The target, a bacterial DUF433 domain-containing protein, offers a largely helical surface on which nonpolar side chains lie among charged ones. A nanobody covers this surface with its CDR loops and part of its framework.

Target sequence: MKLDRITSNPNRMNGQACIRNMRLTVRRVLELLALYPNRQELYQEFPELEYEDIHQALVYVLRGKN

Starting nanobody: QVQLVESGGGLVQAGGSLRLSCAASGRTFSDYIIAWFRQAPGKEREFVAAVLPGGLTVYADSVKGRFTISRDNAKNTVFLQMNSLKPEDTAVYYCAALQYRNLNEYRAIFSYWGQGTQVTVSS

This is the structural model for those sequences.
Amino acid sequence: MKLDRITSNPNRMNGQACIRNMRLTVRRVLELLALYPNRQELYQEFPELEYEDIHQALVYVLRGKN
Amino acid sequence: QVQLVESGGGLVQAGGSLRLSCAASGRTFSDYIIAWFRQAPGKEREFVAAVLPGGLTVYADSVKGRFTISRDNAKNTVFLQMNSLKPEDTAVYYCAALQYRNLNEYRAIFSYWGQGTQVTVSS
């Protein structure tokens, strides 16, 4: 599976996985999904965030070692 | 304690369909992520699909458009509708559950796992 919207750089954001070239980490996306259960409110607050960004962030986390 | 029991596996010809069920017991899973994973012989377990609290669904690229995950909170059950099955879908399918508040940015560690159900797709 290709996750071309998930980036990491050991010299940036302590190597945390981020969304595209945004200053938005996968960790932050997970927090936002809990804070904004209504997706319309989420998109209003973060208009640059696209469905595919959220989808890939979740795949990234959920495909883990369990 | 929470228990997950998969059902609905079996043998099916390529192009066919199966519907898997994951029945939860002990309590409601409304605040849990429920996911399906699969493992073919000699391969690592791979993510298939998940449904979040609130209904957001997530799919691996290999199954997107063919599989549909759904949740029936009244029955405390999650379903995986598998259409257009291919021999490559042959695997043991497991359902797993994780409370959303326990999800973090590194890797999901699912707290509960079912025993698995075999899906075999013949050509």

Residues are numbered sequentially along each chain, without an antibody numbering scheme. The covered patch includes the target's Leu30, Leu58, Val61 and Leu62, bordered by its Arg27, Arg39, His55 and Arg63. All structures and binding effects here come from computer models, with nothing measured. Each mutant is compared with the template, the best design so far.

## Mutant 1: position 103

With arginine in place of Leu103 in CDR3, the binder is predicted to grip less tightly. The leucine rests against the target's Leu30, Val61 and Leu62, whereas the mutant cannot be placed reliably. This greasy pocket probably suits a charged side chain poorly.

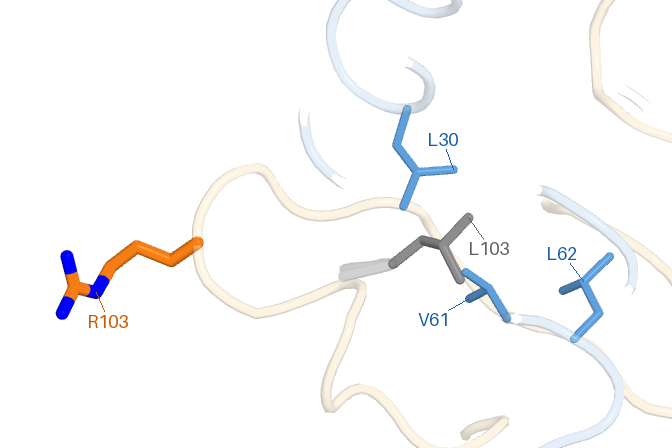
Arginine (orange) in place of Leu103 (gray), laid onto the template's pose, with the target's Leu30, Val61 and Leu62 (blue). Here and below, any dashes link polar atoms that lie close in one sampled model; the text goes by what most predictions agree on, which may be fewer bonds.

## Mutant 2: positions 100 and 108

The variant with arginine in place of Tyr100 and phenylalanine in place of Ala108 has about the template's predicted affinity. Position 100 moves its hydrogen bond from the backbone of the target's Leu30 to that of Ala34. Phe108 reaches all four central nonpolar target residues but lacks alanine's backbone bond to Val61. Gains and losses may cancel, and the template stays.

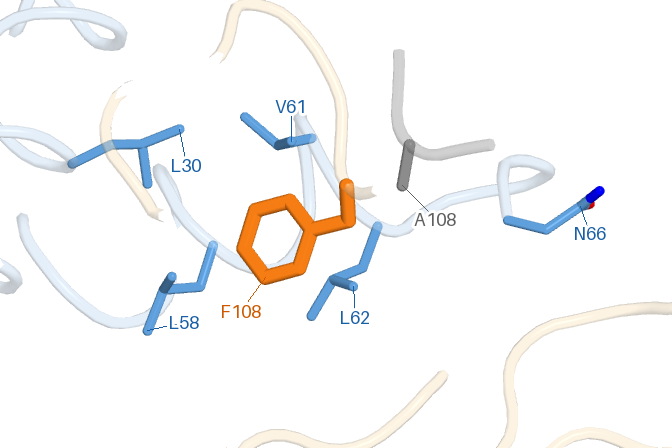
Phenylalanine in place of Ala108, with the target's Leu30, Leu58, Val61 and Leu62.

## Mutant 3: positions 109 and 110

For leucine in place of Ile109 and methionine in place of Phe110, the model expects binding to fall. No dependable pose emerges. Ile109 has no lasting target contact, while Phe110 leans on the target's Leu62, so losing the ring is a plausible but unproven cause.

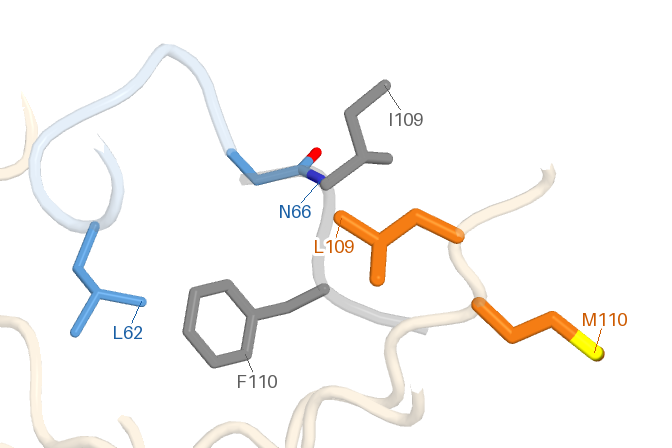
Leucine at 109 and methionine at 110, laid onto the template's pose, with the target's Leu62 and Asn66.

## Mutant 4: position 59

The form with lysine in place of Tyr59 in CDR2 is predicted to grip just as tightly. Both residues bond to the target's His55 through their own backbone, which probably explains the tolerance. The template keeps its tyrosine.

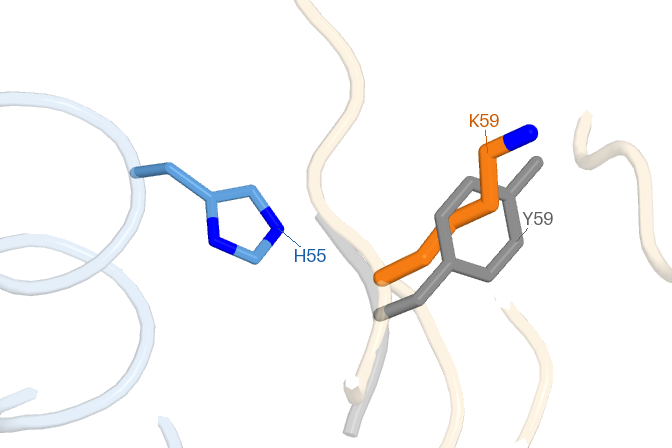
Lysine in place of Tyr59, with the target's His55.

## Mutant 5: positions 54 and 109

With asparagine in place of Gly54 and arginine in place of Ile109, predicted binding is tighter than the template's. Neither original residue makes steady contact. Asn54 now grazes the target's Leu33 and Pro37, and Arg109 its Asn66, but such light touches hardly explain the gain. Both mutations enter the template.

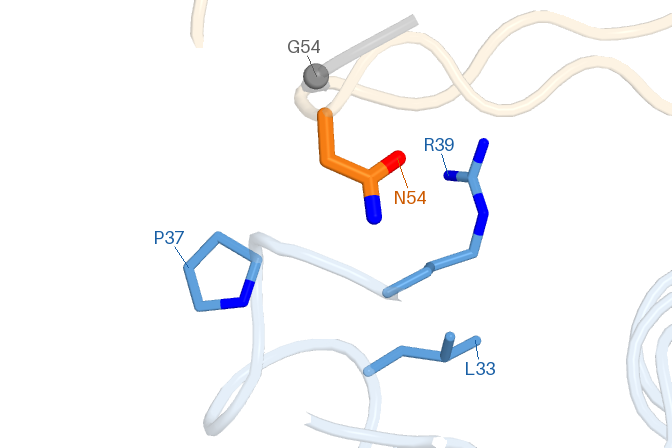
Asparagine in place of Gly54, with the target's Leu33, Pro37 and Arg39.

## Mutant 6: position 50

For valine in place of Ala50 in CDR2, the model expects binding to fall sharply. Alanine only brushes the target's Leu62, yet with valine the complex has no trustworthy arrangement. There may be too little room for a larger side chain.

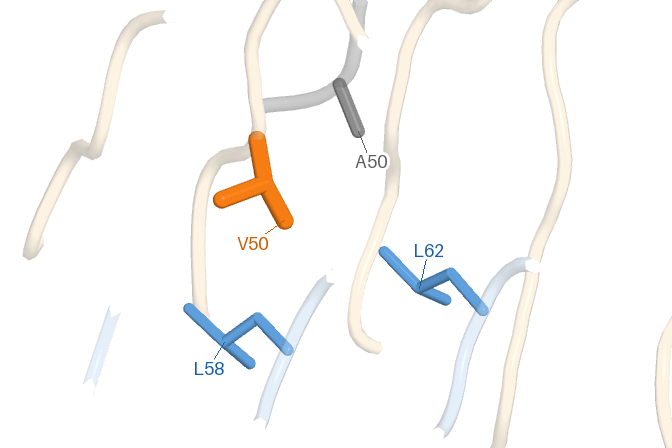
Valine in place of Ala50, with the target's Leu58 and Leu62.

## Mutant 7: positions 50, 57 and 106

The form with glutamate in place of Ala50, arginine in place of Thr57 and tryptophan in place of Tyr106 has a far weaker predicted grip. The original residues lightly touch the target, at Leu62, at Tyr51 and His55, and at Val61 respectively. The mutant's placement is uncertain. Crowding at position 50 could again contribute, though the three effects cannot be separated.

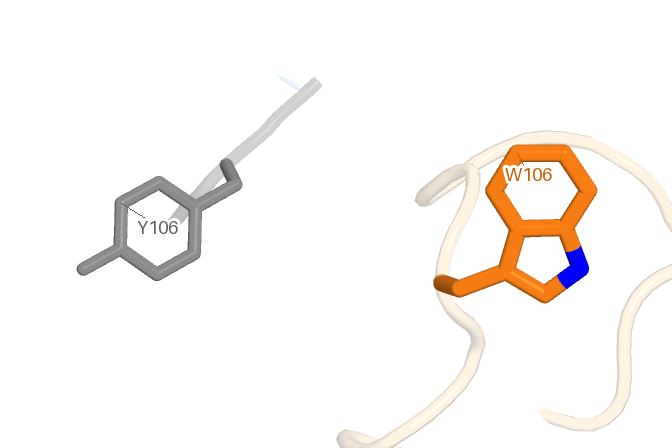
Tryptophan in place of Tyr106, laid onto the template's pose, with no target residue near enough to draw.

## Mutant 8: positions 100, 105 and 109

A variant with isoleucine in place of Tyr100, aspartate in place of Glu105 and isoleucine in place of Arg109 is predicted to bind less tightly than the template. Ile100 still meets the target's Ala34 but has no hydroxyl to bond with the Leu30 backbone. The shorter Asp105 leaves the target's Val26 and Arg27 and just reaches Leu30, while Ile109 drops the contact with Asn66. Any of these losses may matter.

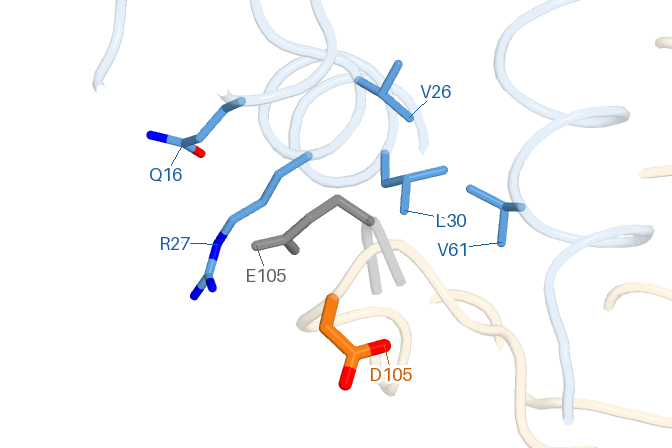
Aspartate in place of Glu105, with the target's Val26, Arg27, Leu30 and Val61.

## Mutant 9: positions 50, 59 and 109

For leucine in place of Ala50, arginine in place of Tyr59 and alanine in place of Arg109, expected binding falls. The binder docks differently. Leu50 skims the target's Leu30 and Ala34 instead of Leu62, Arg59 trades the His55 bond for a faint contact with Glu31, and Ala109 lies against Leu33. The move is consistent with limited room at position 50, without proving it.

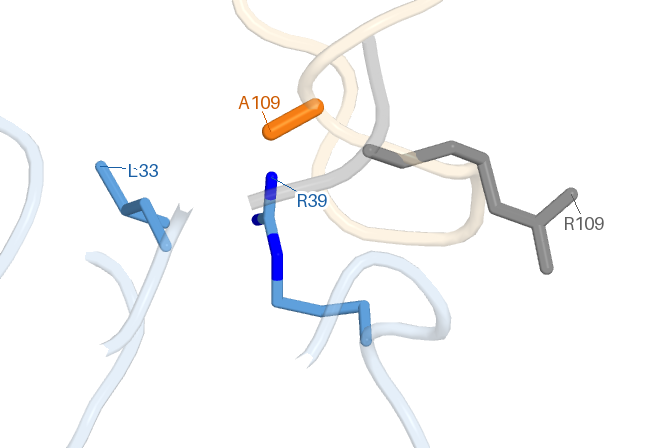
Alanine in place of Arg109, with the old binder laid onto the new pose, near the target's Leu33 and Arg39.

## Mutant 10: position 106

The form with asparagine in place of Tyr106 is predicted to hold the target about as tightly. A glancing contact with the target's Val61 gives way to one with its Lys65, suggesting that the ring contributes little. The template is unchanged.

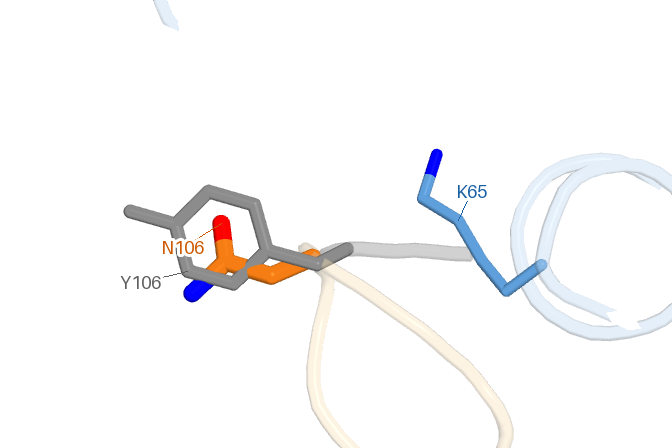
Asparagine in place of Tyr106, with the target's Lys65.

## Mutant 11: positions 34, 54 and 109

With valine in place of Ile34, aspartate in place of Asn54 and valine in place of Arg109, predicted binding is far weaker than the template's. The model cannot settle on a pose. Ile34 has no regular target contact and the other two only light ones, so the contacts do not explain a loss this large.

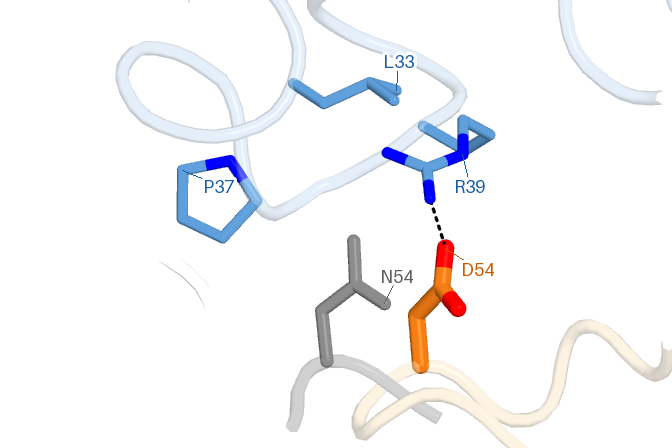
Aspartate in place of Asn54, with the target's Leu33, Pro37 and Arg39.

## Mutant 12: positions 33, 98 and 110

For valine in place of Ile33, isoleucine in place of Leu98 and tyrosine in place of Phe110, the model expects binding to rise. Position 33 still meets the target's Leu62, and position 98 remains without steady contact. Tyr110 keeps a ring against Leu62 and adds a hydrogen bond to its backbone, as a hydroxyl allows. That bond may help, but the credit belongs to the set, and all three mutations join the template.

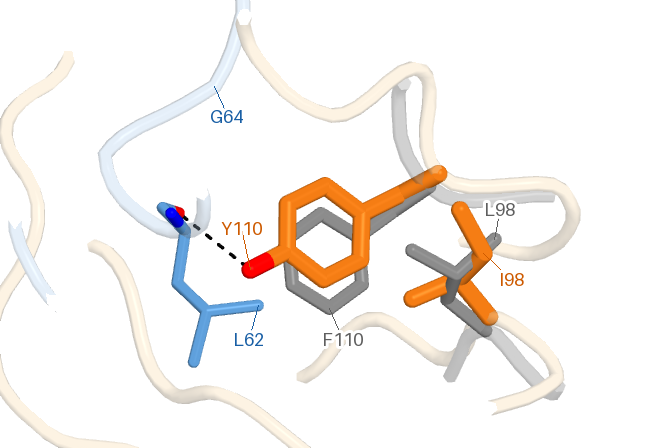
Tyrosine in place of Phe110 and isoleucine in place of Leu98, with the target's Leu62 and Gly64.

## Mutant 13: position 105

The form with aspartate in place of Glu105, now the sole mutation, is predicted to grip more tightly. Glutamate's salt bridge to the target's Arg27 disappears, and the backbone of Asp105 bonds to its Lys65. The binder's Phe37 and Arg45 engage the target's Asn66, its Ala60 reaches Met1, and its Arg107 leaves the like-charged target Arg63. This rearrangement probably outweighs the lost bridge. Aspartate enters the template, a reminder that a mutation from an unfavorable combination, as in mutant 8, can help in another setting.

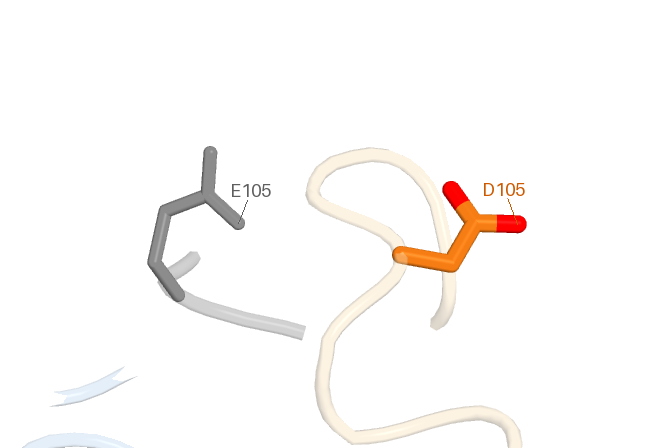
Aspartate in place of Glu105, with the old binder laid onto the new pose and no target residue near enough to draw.

## Mutant 14: position 58

The variant with asparagine in place of Val58 in CDR2 has a far lower predicted affinity than the template. Valine nestles against the target's His55 and Leu58. Asparagine hydrogen-bonds to His55 instead, while the binder's Tyr59 loses its own bond there and Val33 leaves the target's Leu62. New polar bonds apparently cannot replace a snug nonpolar fit.

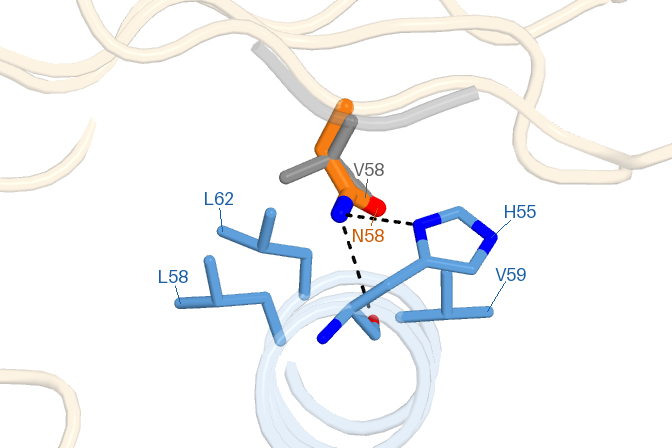
Asparagine in place of Val58, with the target's His55, Leu58, Val59 and Leu62.

## Mutant 15: positions 98 and 108

For valine in place of Ile98 and serine in place of Ala108, the model expects a steep fall in binding. In this template both original residues engage the target's Lys65. The smaller Val98 loses that contact, and Ser108 exchanges the backbone bond for contact with the target's Val61. The binder's Phe37 and Arg45 also release Asn66, suggesting a loosened hold on the target's tail.

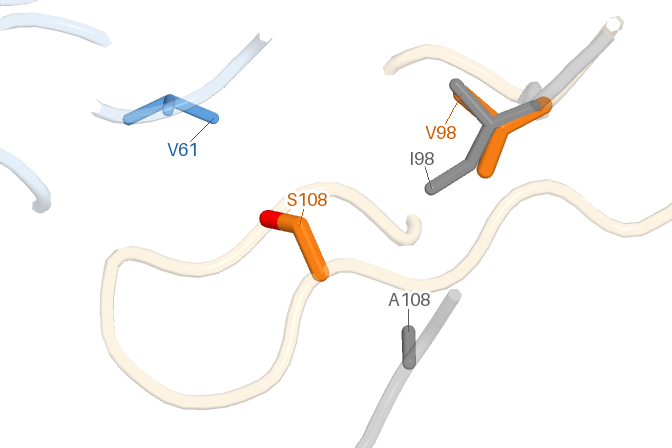
Serine in place of Ala108 and valine in place of Ile98, with the old binder laid onto the new pose, beside the target's Val61.

## Mutant 16: positions 58, 100 and 107

The form with alanine in place of Val58, phenylalanine in place of Tyr100 and leucine in place of Arg107 is predicted to grip far less tightly. Ala58 only skims the target's His55, Leu58 and Val59. Phe100, lacking a hydroxyl, loses the bond to the target's Leu30 and shifts to Leu33 and Ala34. Leu107 gains contacts with the target's Gly64 and Lys65, but the binder's Phe37 and Arg45 again let go of Asn66. No single cause is isolated.

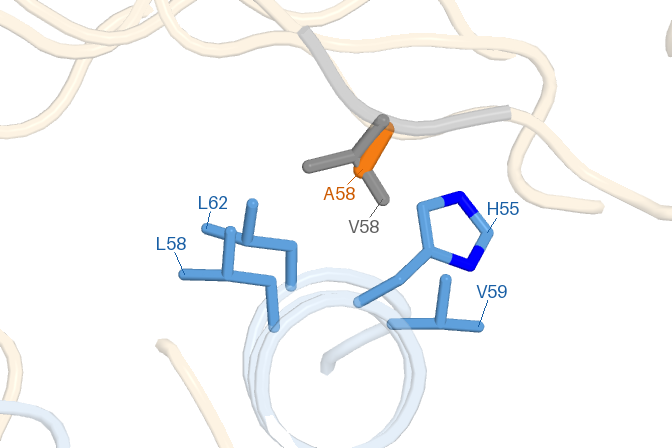
Alanine in place of Val58, with the target's His55, Leu58, Val59 and Leu62.

## Mutant 17: position 56

With glutamine in place of Leu56 in CDR2, predicted binding is far weaker than the template's. Leucine lies against the target's Arg39 and Leu58. Glutamine hydrogen-bonds to Arg39 but leaves Leu58, and the pose shifts, costing contacts with the target's Met1 and Lys65. Nonpolar bulk here probably helps seat the whole binder.

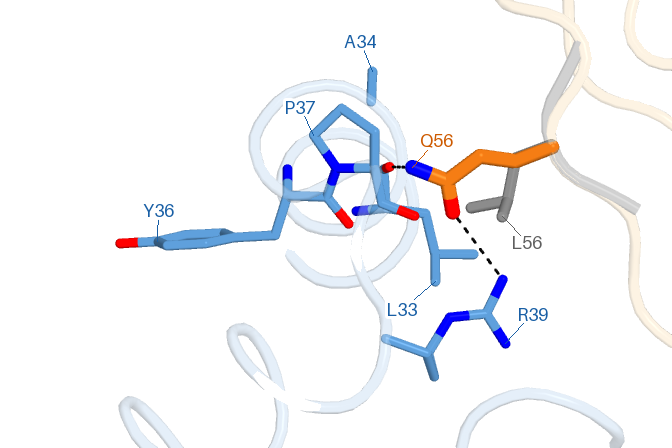
Glutamine in place of Leu56, with the old binder laid onto the new pose, near the target's Leu33, Ala34, Pro37 and Arg39.

## The resulting design

Mutant 13 is the best design overall, with a confidently modelled interface and far stronger predicted binding than the start. Its six changed residues are Val33, Asn54, Ile98, Asp105, Arg109 and Tyr110.

Final sequence: QVQLVESGGGLVQAGGSLRLSCAASGRTFSDYVIAWFRQAPGKEREFVAAVLPNGLTVYADSVKGRFTISRDNAKNTVFLQMNSLKPEDTAVYYCAAIQYRNLNDYRARYSYWGQGTQVTVSS

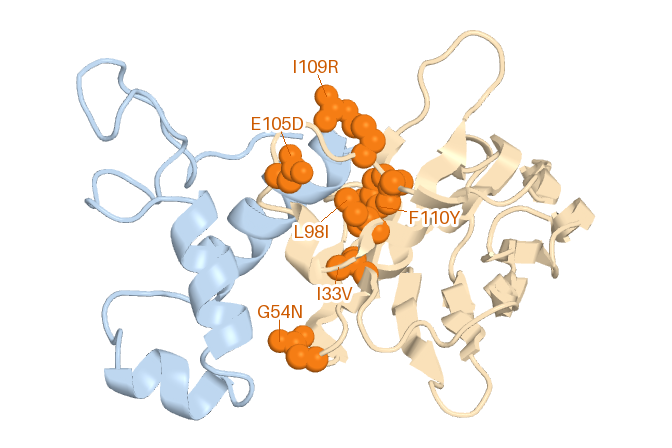
The final complex, with the target pale blue, the binder pale orange and side chains that differ from the start as orange spheres.

## What the target asks of a binder

The predictions favor nonpolar side chains over the target's helical patch. The binder's Leu56 and Val58 cover the target's Leu58, and its Leu103 meets Leu30, Val61 and Leu62. Single polar or charged replacements at these three positions all lower predicted binding, even where they add hydrogen bonds. Position 50 appears to need a small residue such as alanine.

Around this core, the favored design has tyrosines at 100 and 110, bonding to the backbone of the target's Leu30 and Leu62, although neither is tested alone. It also holds the target's Lys65 and Asn66, using Phe37, Arg45 and CDR3 residues including Ile98 and Ala108, and aspartate is preferred to glutamate at 105 in this setting. Positions 59 and 106 tolerate the single polar replacements tried. The models argue against enlarging position 50, putting polar groups into the nonpolar core, and loosening the hold on the target's tail.